Designing a minibinder against a PemK/MazF family toxin

This site asks a binder to deal with charged and nonpolar chemistry side by side. The target, a type II toxin-antitoxin system PemK/MazF family toxin from Coriobacteriia, presents strands and loops where lysines and an arginine lie among aliphatic side chains and exposed backbone groups. Covering such a surface strips water from polar groups, which then need new partners. The structures and binding effects described here are all computed, and none comes from an experiment.

The target sequence is: MTSSTPRLEQWEVWIAYVRFADNPNKGKARPVLVYNEDGDAYLCFKITSKIGDTPFKSIVLDDWKSLGLAKRSRLQLEPQYKIAKSEFGTRIGKASSELASRIEAEFRKLNGSTPS

The starting 94-residue minibinder is: MSEFEELKKLIEEDVELGKEYVKELRKNGSKKEKLKFYIFLISIEDIFDEFFPEPEEGMKKFIEKMSEEEKKQFEEVMKKFEEMMKEFEEAMKQ

Structure prediction before any mutation:
Amino acid sequence: MTSSTPRLEQWEVWIAYVRFADNPNKGKARPVLVYNEDGDAYLCFKITSKIGDTPFKSIVLDDWKSLGLAKRSRLQLEPQYKIAKSEFGTRIGKASSELASRIEAEFRKLNGSTPS
Amino acid sequence: MSEFEELKKLIEEDVELGKEYVKELRKNGSKKEKLKFYIFLISIEDIFDEFFPEPEEGMKKFIEKMSEEEKKQFEEVMKKFEEMMKEFEEAMKQ
Repeated sequence: MTSSTPRLEQWEVWIAYVRFADNPNKGKARPVLVYNEDGDAYLCFKITSKIGDTPFKSIVLDDWKSLGLAKRSRLQLEPQYKIAKSEFGTRIGKASSELASRIEAEFRKLNGSTPS
Repeated sequence: MSEFEELKKLIEEDVELGKEYVKELRKNGSKKEKLKFYIFLISIEDIFDEFFPEPEEGMKKFIEKMSEEEKKQFEEVMKKFEEMMKEFEEAMKQ
């Protein structure tokens, strides 16, 4: 039958292929933080090393070394990226429970302020 | 801070961090150190991809806005960046 592959776990940091939001025919490998499973894919937050001005709600990752990153980065809370399992490459880390709590708090503020 | 100063600062930081990674690789060139370099290369590309989402046109427009002093500073920092990358390529062969 089908071989079982382990699921990615919430709060893991992976290198994955991420398509550009404004040009989804193109993309690049970059670190992402796994948030939730959605079918055969995962909803993820993009991690970027461009710290400067941004229109996106984000969290600066001061503990980037413990996450397996190579330099100071920020976690972009919007948009989320739906990434197929086959597009994940290498697991490089996992967020601490403290960081996870910060992300949940900030993400809830963003989503809780938007009426349906 | 101006867009030029922000970009210059980020490139300068990458040059210094890259030099430290090269030193580590030369001391202990394990597969784990090579993985760190791969992740570092991805992070460096973020700077250019997000500053210049339209690569050729964006870069040209960015350079056209620079003063002559800024162009000289940009050329100097890019030379340091290219030298760091060359040192890394040499270290990877060892």

Two binder helices form the interface. On helix 1, Asp14 and Leu17 meet target Lys71, and Tyr21 meets target Ala70. On helix 2, Ile39, Phe40 and Ile42 provide packing, while Glu45, Asp46, Asp49 and Glu50 face the region around target Lys28, Arg30 and Lys50. All swaps are in the binder, and each variant is compared with the parent sequence, meaning the best design up to that point.

Glu45→Asn/Glu50→Lys scores below the parent sequence. Asn45 gives up the salt bridge to target Lys28, and the new lysine still rests against target Lys50 but loses the hydrogen bond to target Thr48. Removing two acids and adding a positive charge probably suits this basic surface poorly, though the two swaps cannot be judged separately.

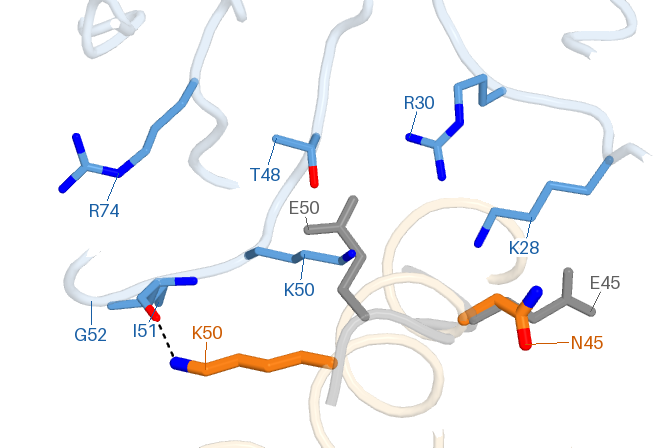
Glu45→Asn/Glu50→Lys near target Lys28, Thr48 and Lys50, with old side chains in gray, new ones in orange and target residues in blue. Here and below, any dashes link polar atoms that lie close in one sampled model; the discussion ignores those that don't recur across predictions.

With Ile42→Pro/Glu45→Gln, predicted affinity decreases sharply. No reliable bound arrangement emerges, so only the old contacts offer clues. Ile42 normally packs against target Ile15, Ala29 and Arg30, and proline may both disturb that packing and distort helix 2. Gln45 also lacks the charge that pairs with target Lys28.

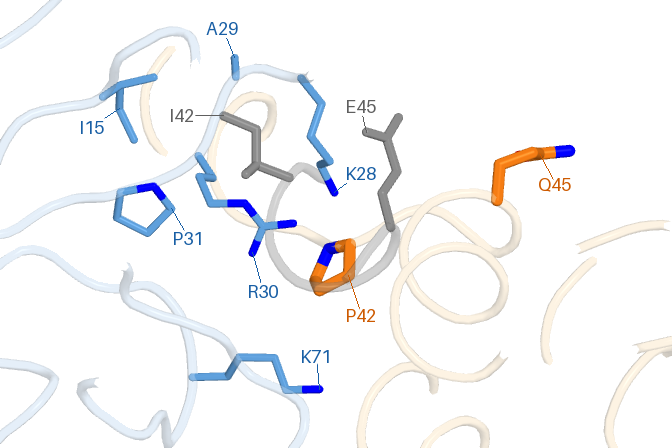
Ile42→Pro/Glu45→Gln laid onto the parent's pose, near target Ile15, Lys28, Ala29 and Arg30.

Ile42→Glu/Phe51→Met comes out far behind in the prediction, and its placement on the target is uncertain. Glutamate might seem a good neighbour for target Arg30, but the position also touches target Ile15 and Ala29, where burying a charge is likely costly. The second swap removes the ring that lies against target Lys50.

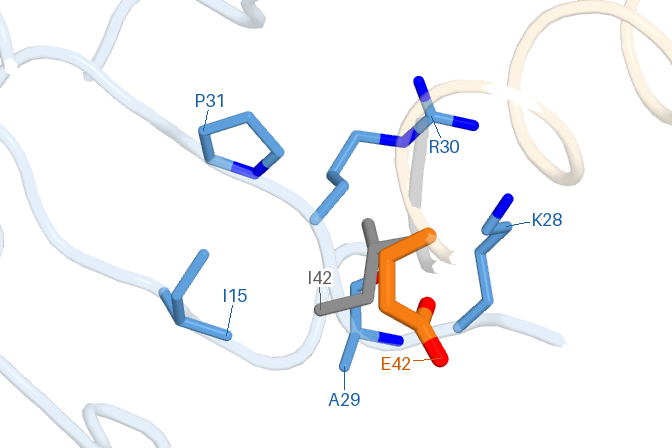
Ile42→Glu laid onto the parent's pose, beside target Ile15, Ala29 and Arg30.

The predicted effect of Glu6→Tyr/Phe40→Glu is strongly negative, with no dependable model of the complex. In the parent, Glu6 on helix 1 only grazes target Lys50, Gly52 and Asp53, whereas Phe40 packs against target Ala70. Trading that nonpolar contact for a charge is a plausible cause, although the bulky tyrosine could contribute.

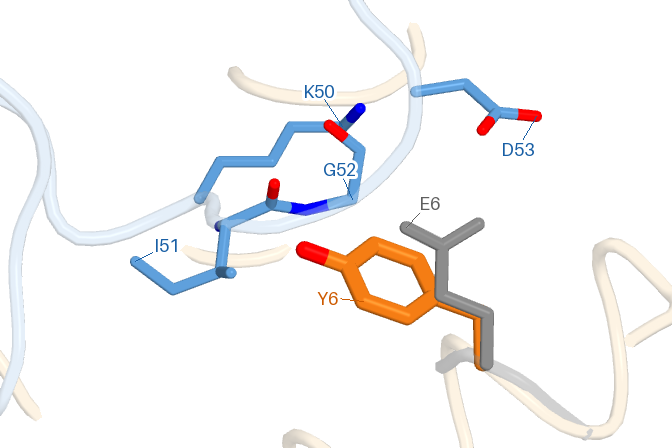
Glu6→Tyr laid onto the parent's pose, near target Lys50, Gly52 and Asp53.

Leu17→Asp/Phe51→Gln scores about level with the parent sequence, which is retained. Asp17 loses the leucine's packing against target Lys71, and Gln51 only brushes target Lys50. Two hydrophobic contacts fade at no clear net cost, suggesting that they are secondary in this design.

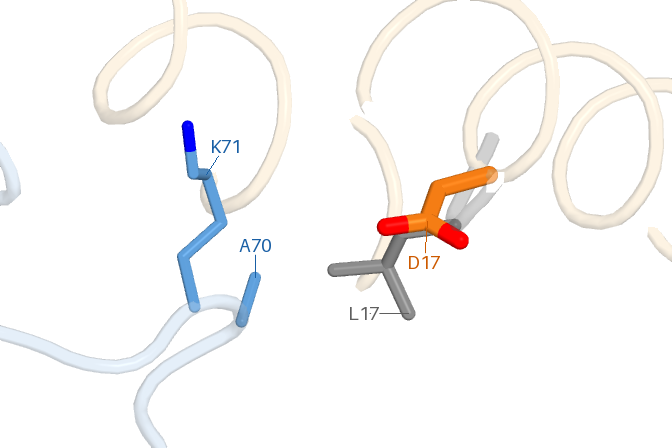
Leu17→Asp with target Ala70 and Lys71.

Ile39→Lys/Glu50→Lys scores far below the parent sequence and cannot be placed with confidence. Ile39 ordinarily sits on a nonpolar patch made by target Leu69, Ala70 and Ile92, an unlikely home for a charged amine. The other lysine replaces the hydrogen-bond partner of target Thr48, and both add positive charge opposite a basic site.

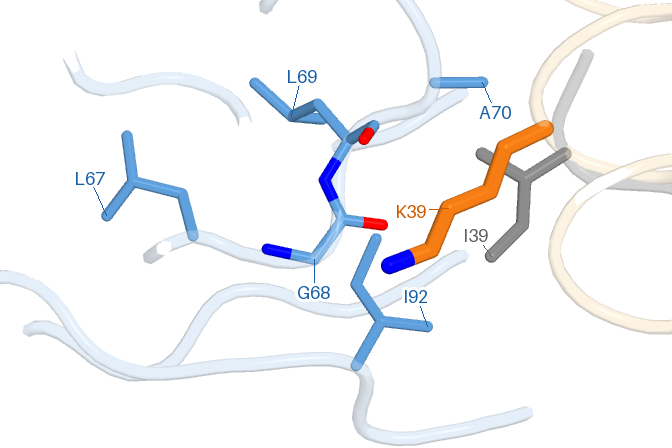
Ile39→Lys laid onto the parent's pose, by target Leu69, Ala70 and Ile92.

For Ile39→Gln/Glu45→Phe, predicted affinity decreases greatly, and the binding mode is unresolved. Glutamine is neutral, but it still offers a polar amide to the patch around target Leu69 and Ile92. Phenylalanine cannot replace the salt bridge to target Lys28. Either mismatch, or both, could be responsible.

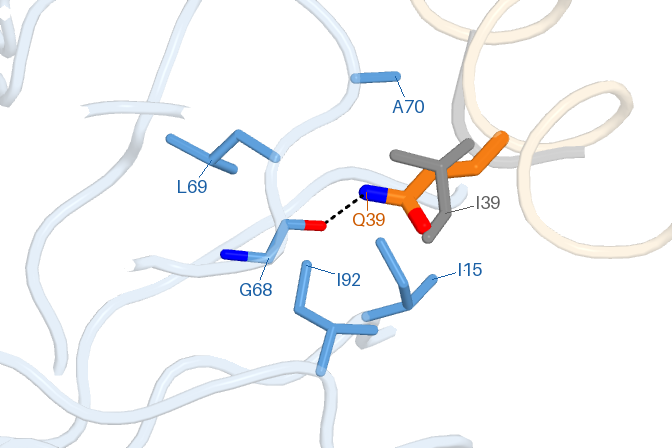
Ile39→Gln with target Ile15, Leu69, Ala70 and Ile92.

Ile47→Leu/Glu50→Leu comes out behind in the prediction. Binder position 47 makes only glancing contact before and after. Leu50 keeps the packing against target Lys50 but cannot hydrogen-bond to target Thr48, which hints that packing alone is not enough at this position.

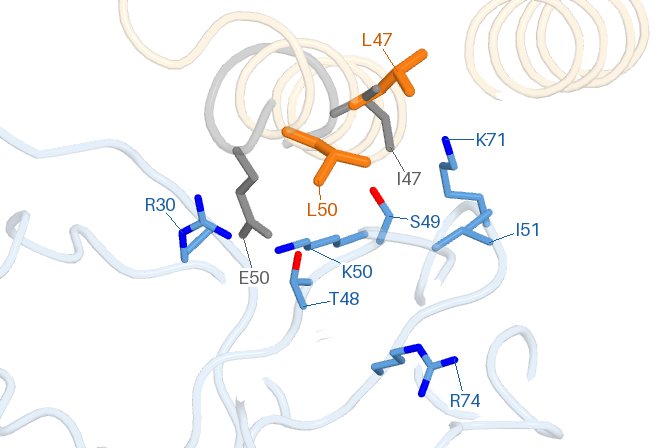
Ile47→Leu/Glu50→Leu near target Thr48, Ser49 and Lys50.

Phe40→Met/Asp46→Leu has a large negative predicted effect and yields no trustworthy complex. In the parent, Asp46 forms salt bridges with target Lys28 and Arg30 and a hydrogen bond to the backbone of target Ser49. A leucine side chain can do none of this. Methionine may also fit target Ala70 less well than the phenylalanine ring does.

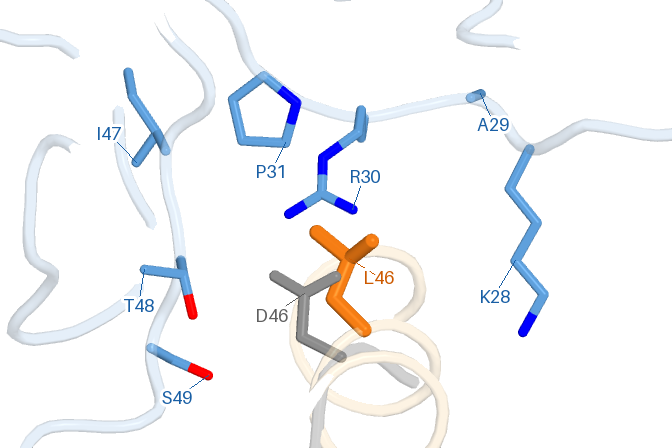
Asp46→Leu among target Lys28, Arg30 and Ser49.

Glu45→Gln/Asp46→Lys comes out far behind in the prediction, again without a settled binding mode. Both original acids pair with target Lys28, and Asp46 also pairs with target Arg30. Neutralizing one and reversing the other probably turns local attraction into repulsion.

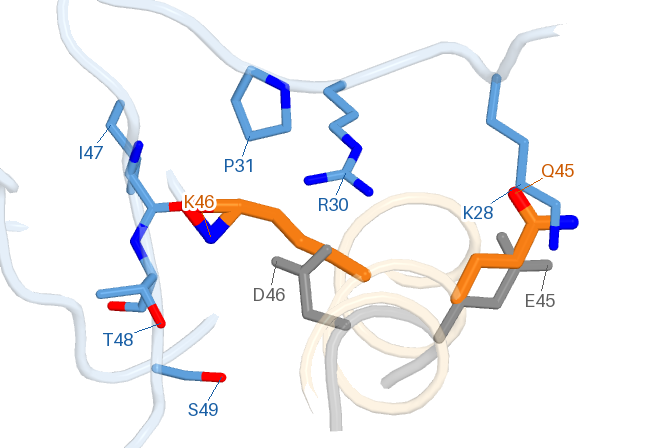
Glu45→Gln/Asp46→Lys with target Lys28, Arg30 and Ser49.

With Asp49→Glu/Glu50→Gln, predicted affinity increases, and this variant becomes the parent sequence. The longer Glu49 preserves the salt bridge to target Lys28. Gln50 gives up the bond to target Thr48, but it packs against target Lys50 and Ile51 and hydrogen-bonds to the Ile51 backbone. Binder Glu6 and Leu10 also gain packing against that isoleucine. An amide can both donate and accept hydrogen bonds, which may suit this loop, although the gain belongs to the pair of swaps.

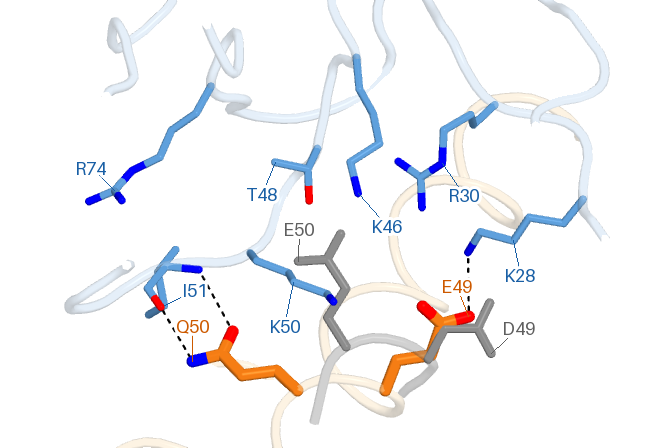
Asp49→Glu/Glu50→Gln near target Lys28, Thr48, Lys50 and Ile51.

Lys36→Arg/Asp46→Asn scores far below the new parent sequence. Lys36, on helix 2, hydrogen-bonds to the backbone of target Gly68 and Leu69 and packs against Ala70, whereas arginine merely skims Ala70. Asp46 in this parent engages target Lys28, Arg30, Thr48, Ser49 and Lys50, but asparagine retains only a faint contact with Lys28. Binder Gln50 also loses its packing against target Ile51. Since asparagine is close to aspartate in shape, charge probably matters here, though the arginine may share the blame.

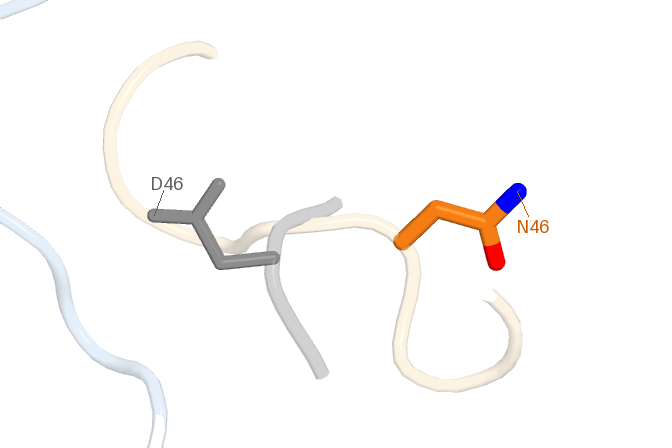
Asp46→Asn, with the old binder laid onto the new pose and no target residue close enough to be drawn.

The predicted effect of Ile42→Glu/Asp46→Thr is heavily negative, and no convincing complex is found. Threonine cannot maintain the salt bridges to target Lys28 and Arg30. Adding an acid one helical turn away does not compensate, perhaps because it sacrifices the isoleucine's packing against target Ile15, Ala29 and Arg30.

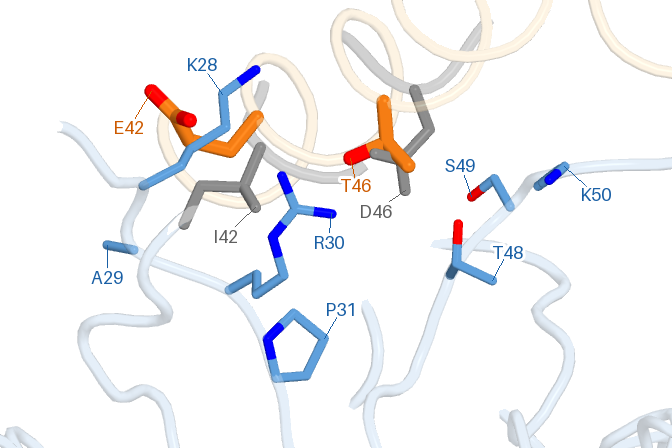
Ile42→Glu/Asp46→Thr with target Lys28, Ala29, Arg30 and Ser49.

Leu10→Val/Glu16→Lys comes out far ahead in the prediction, and both helix 1 swaps are carried forward. Valine packs against target Ile51 as leucine does, and position 16 has no persistent target contact with either side chain. Elsewhere, binder Asp14 gains packing against target Lys71 and binder Phe51 against target Ile51, while Glu6 loses its packing there. These modest shifts do not explain so large a gain. The smaller valine might let the helices settle differently, or Lys16 might alter the binder's internal charge balance.

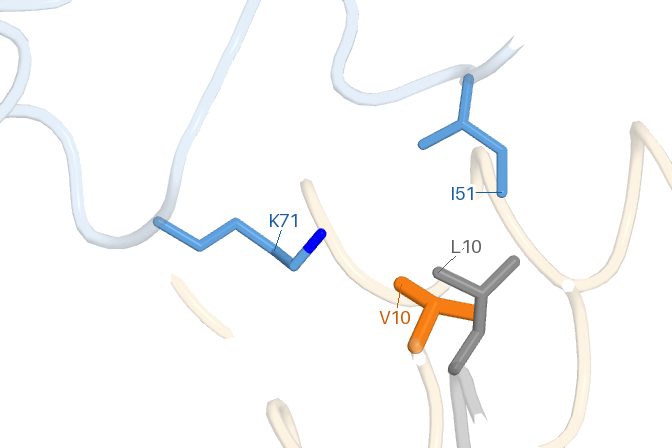
Leu10→Val with target Ile51 and Lys71.

With Asp14→Asn/Glu49→Leu, predicted affinity decreases steeply. The salt bridges to target Lys71 and Lys28 both disappear, leaving only marginal contacts. Binder Lys36 also loses its hold on target Gly68, Leu69 and Ala70, and new packing between binder Glu45 and target Lys28 does not make up the difference. The two acids may help position the binder by holding separate parts of the site.

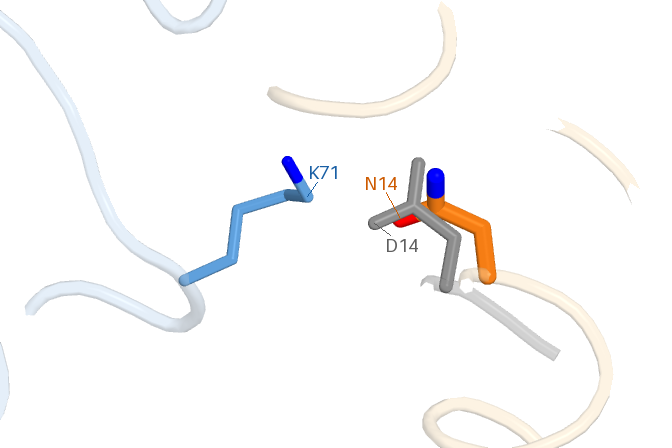
Asp14→Asn beside target Lys71.

Ile44→Phe/Gln50→Leu scores far below the parent sequence. Position 44 goes from grazing target Lys71 to having no consistent contact. Leu50 still lies against target Lys50 but loses both the packing and the backbone hydrogen bond at target Ile51. Binder Asp46 gains contacts with target Ser49, and Glu49 gains a salt bridge to target Arg30, yet Lys36 lets go of its loop. This fits a preference for a hydrogen-bonding side chain at position 50, though the larger Phe44 could also shift the helices.

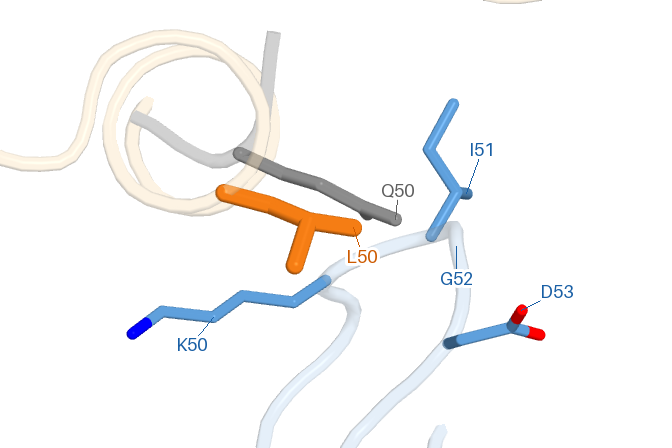
Gln50→Leu near target Lys50, Ile51, Gly52 and Asp53.

The predicted effect of Lys36→Ile/Ser43→Ala is positive, making this the new parent sequence. Ile36 gives up the hydrogen bonds to the backbone of target Gly68 and Leu69 and hardly reaches Ala70. Ala43 keeps the packing against target Lys71 and the hydrogen bond to target Ser49, which uses the binder's backbone and needs no hydroxyl. The contacts alone do not account for the improvement. Alanine's strong helix preference may help, and exposed lysine hydrogen bonds may be worth little when water competes for them.

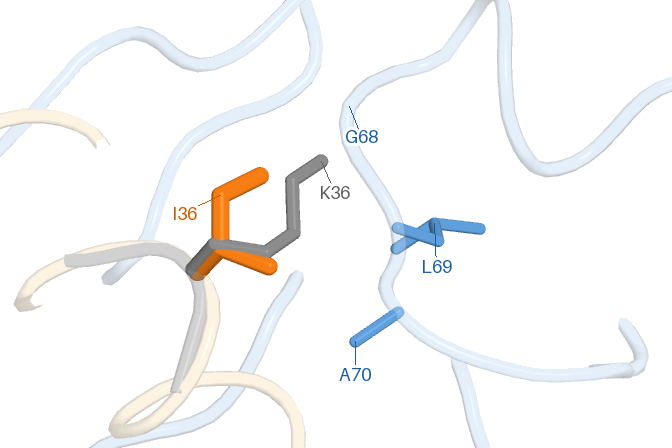
Lys36→Ile with target Gly68, Leu69 and Ala70.

Tyr21→Ile/Ile42→Ala comes out far behind in the prediction. Ile21 cannot reproduce the tyrosine's hydrogen bond to the backbone of target Ala70, and most of the packing there goes too. Ala42 loses the contact with target Arg30 and only brushes Lys28 and Ala29, while binder Phe40 no longer packs against target Lys71. Both replacements appear too short to fill the original roles.

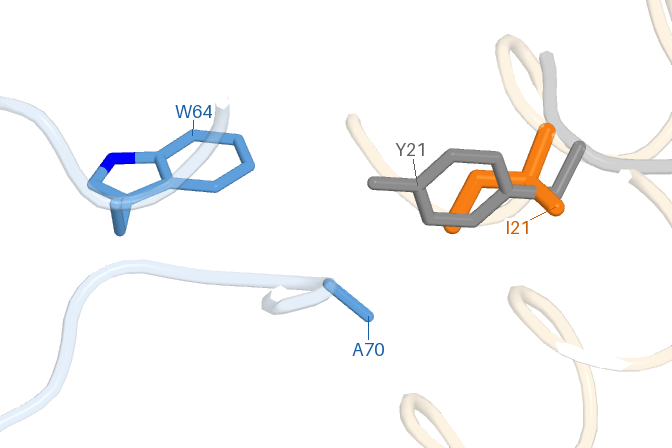
Tyr21→Ile near target Trp64 and Ala70.

The best design overall carries Leu10→Val/Glu16→Lys/Lys36→Ile/Ser43→Ala/Asp49→Glu/Glu50→Gln. It scores far above the starting design, and its interface is predicted with confidence.

Its sequence is: MSEFEELKKVIEEDVKLGKEYVKELRKNGSKKEKLIFYIFLIAIEDIFEQFFPEPEEGMKKFIEKMSEEEKKQFEEVMKKFEEMMKEFEEAMKQ

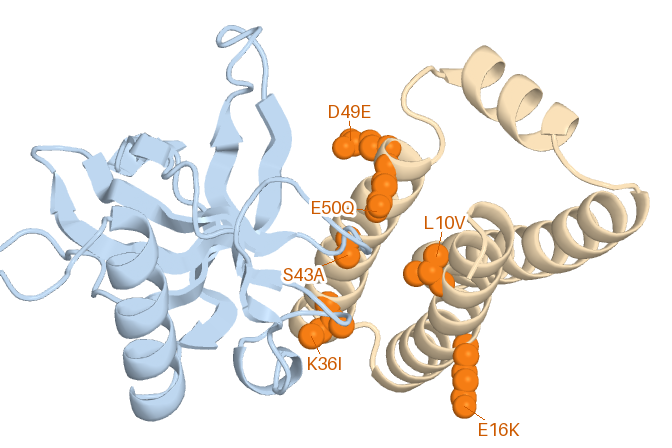
The whole final complex, with the target in pale blue, the binder in pale orange and side chains that differ from the start as orange spheres.

The predictions favor a binder that places acids precisely against the target's basic residues. Binder Asp46 is central, pairing with target Lys28 and Arg30 and hydrogen-bonding to target Thr48 and Ser49. Glu45 and Glu49 add salt bridges to target Lys28, and Asp14 pairs with target Lys71. Alongside these, the favored designs keep substantial nonpolar side chains: Ile39 on target Ile15, Leu69, Ala70 and Ile92, Phe40 on target Ala70 and Lys71, and Ile42 along target Arg30. At the loops, they use side chains that both pack and hydrogen-bond to backbone, with Tyr21 at target Ala70 and Gln50 at target Ile51. Compact Val10 and Ala43 fit well, while the original contacts of binder Leu17, Lys36 and Phe51 seem less essential.

Because every variant changes two residues, these preferences for individual positions remain inferences. Taken together, the predictions argue against neutralizing or reversing the salt-bridging acids, putting polar or charged side chains at binder positions 39, 40 or 42, introducing proline into helix 2, shortening Tyr21 or Ile42, and using leucine or lysine at position 50.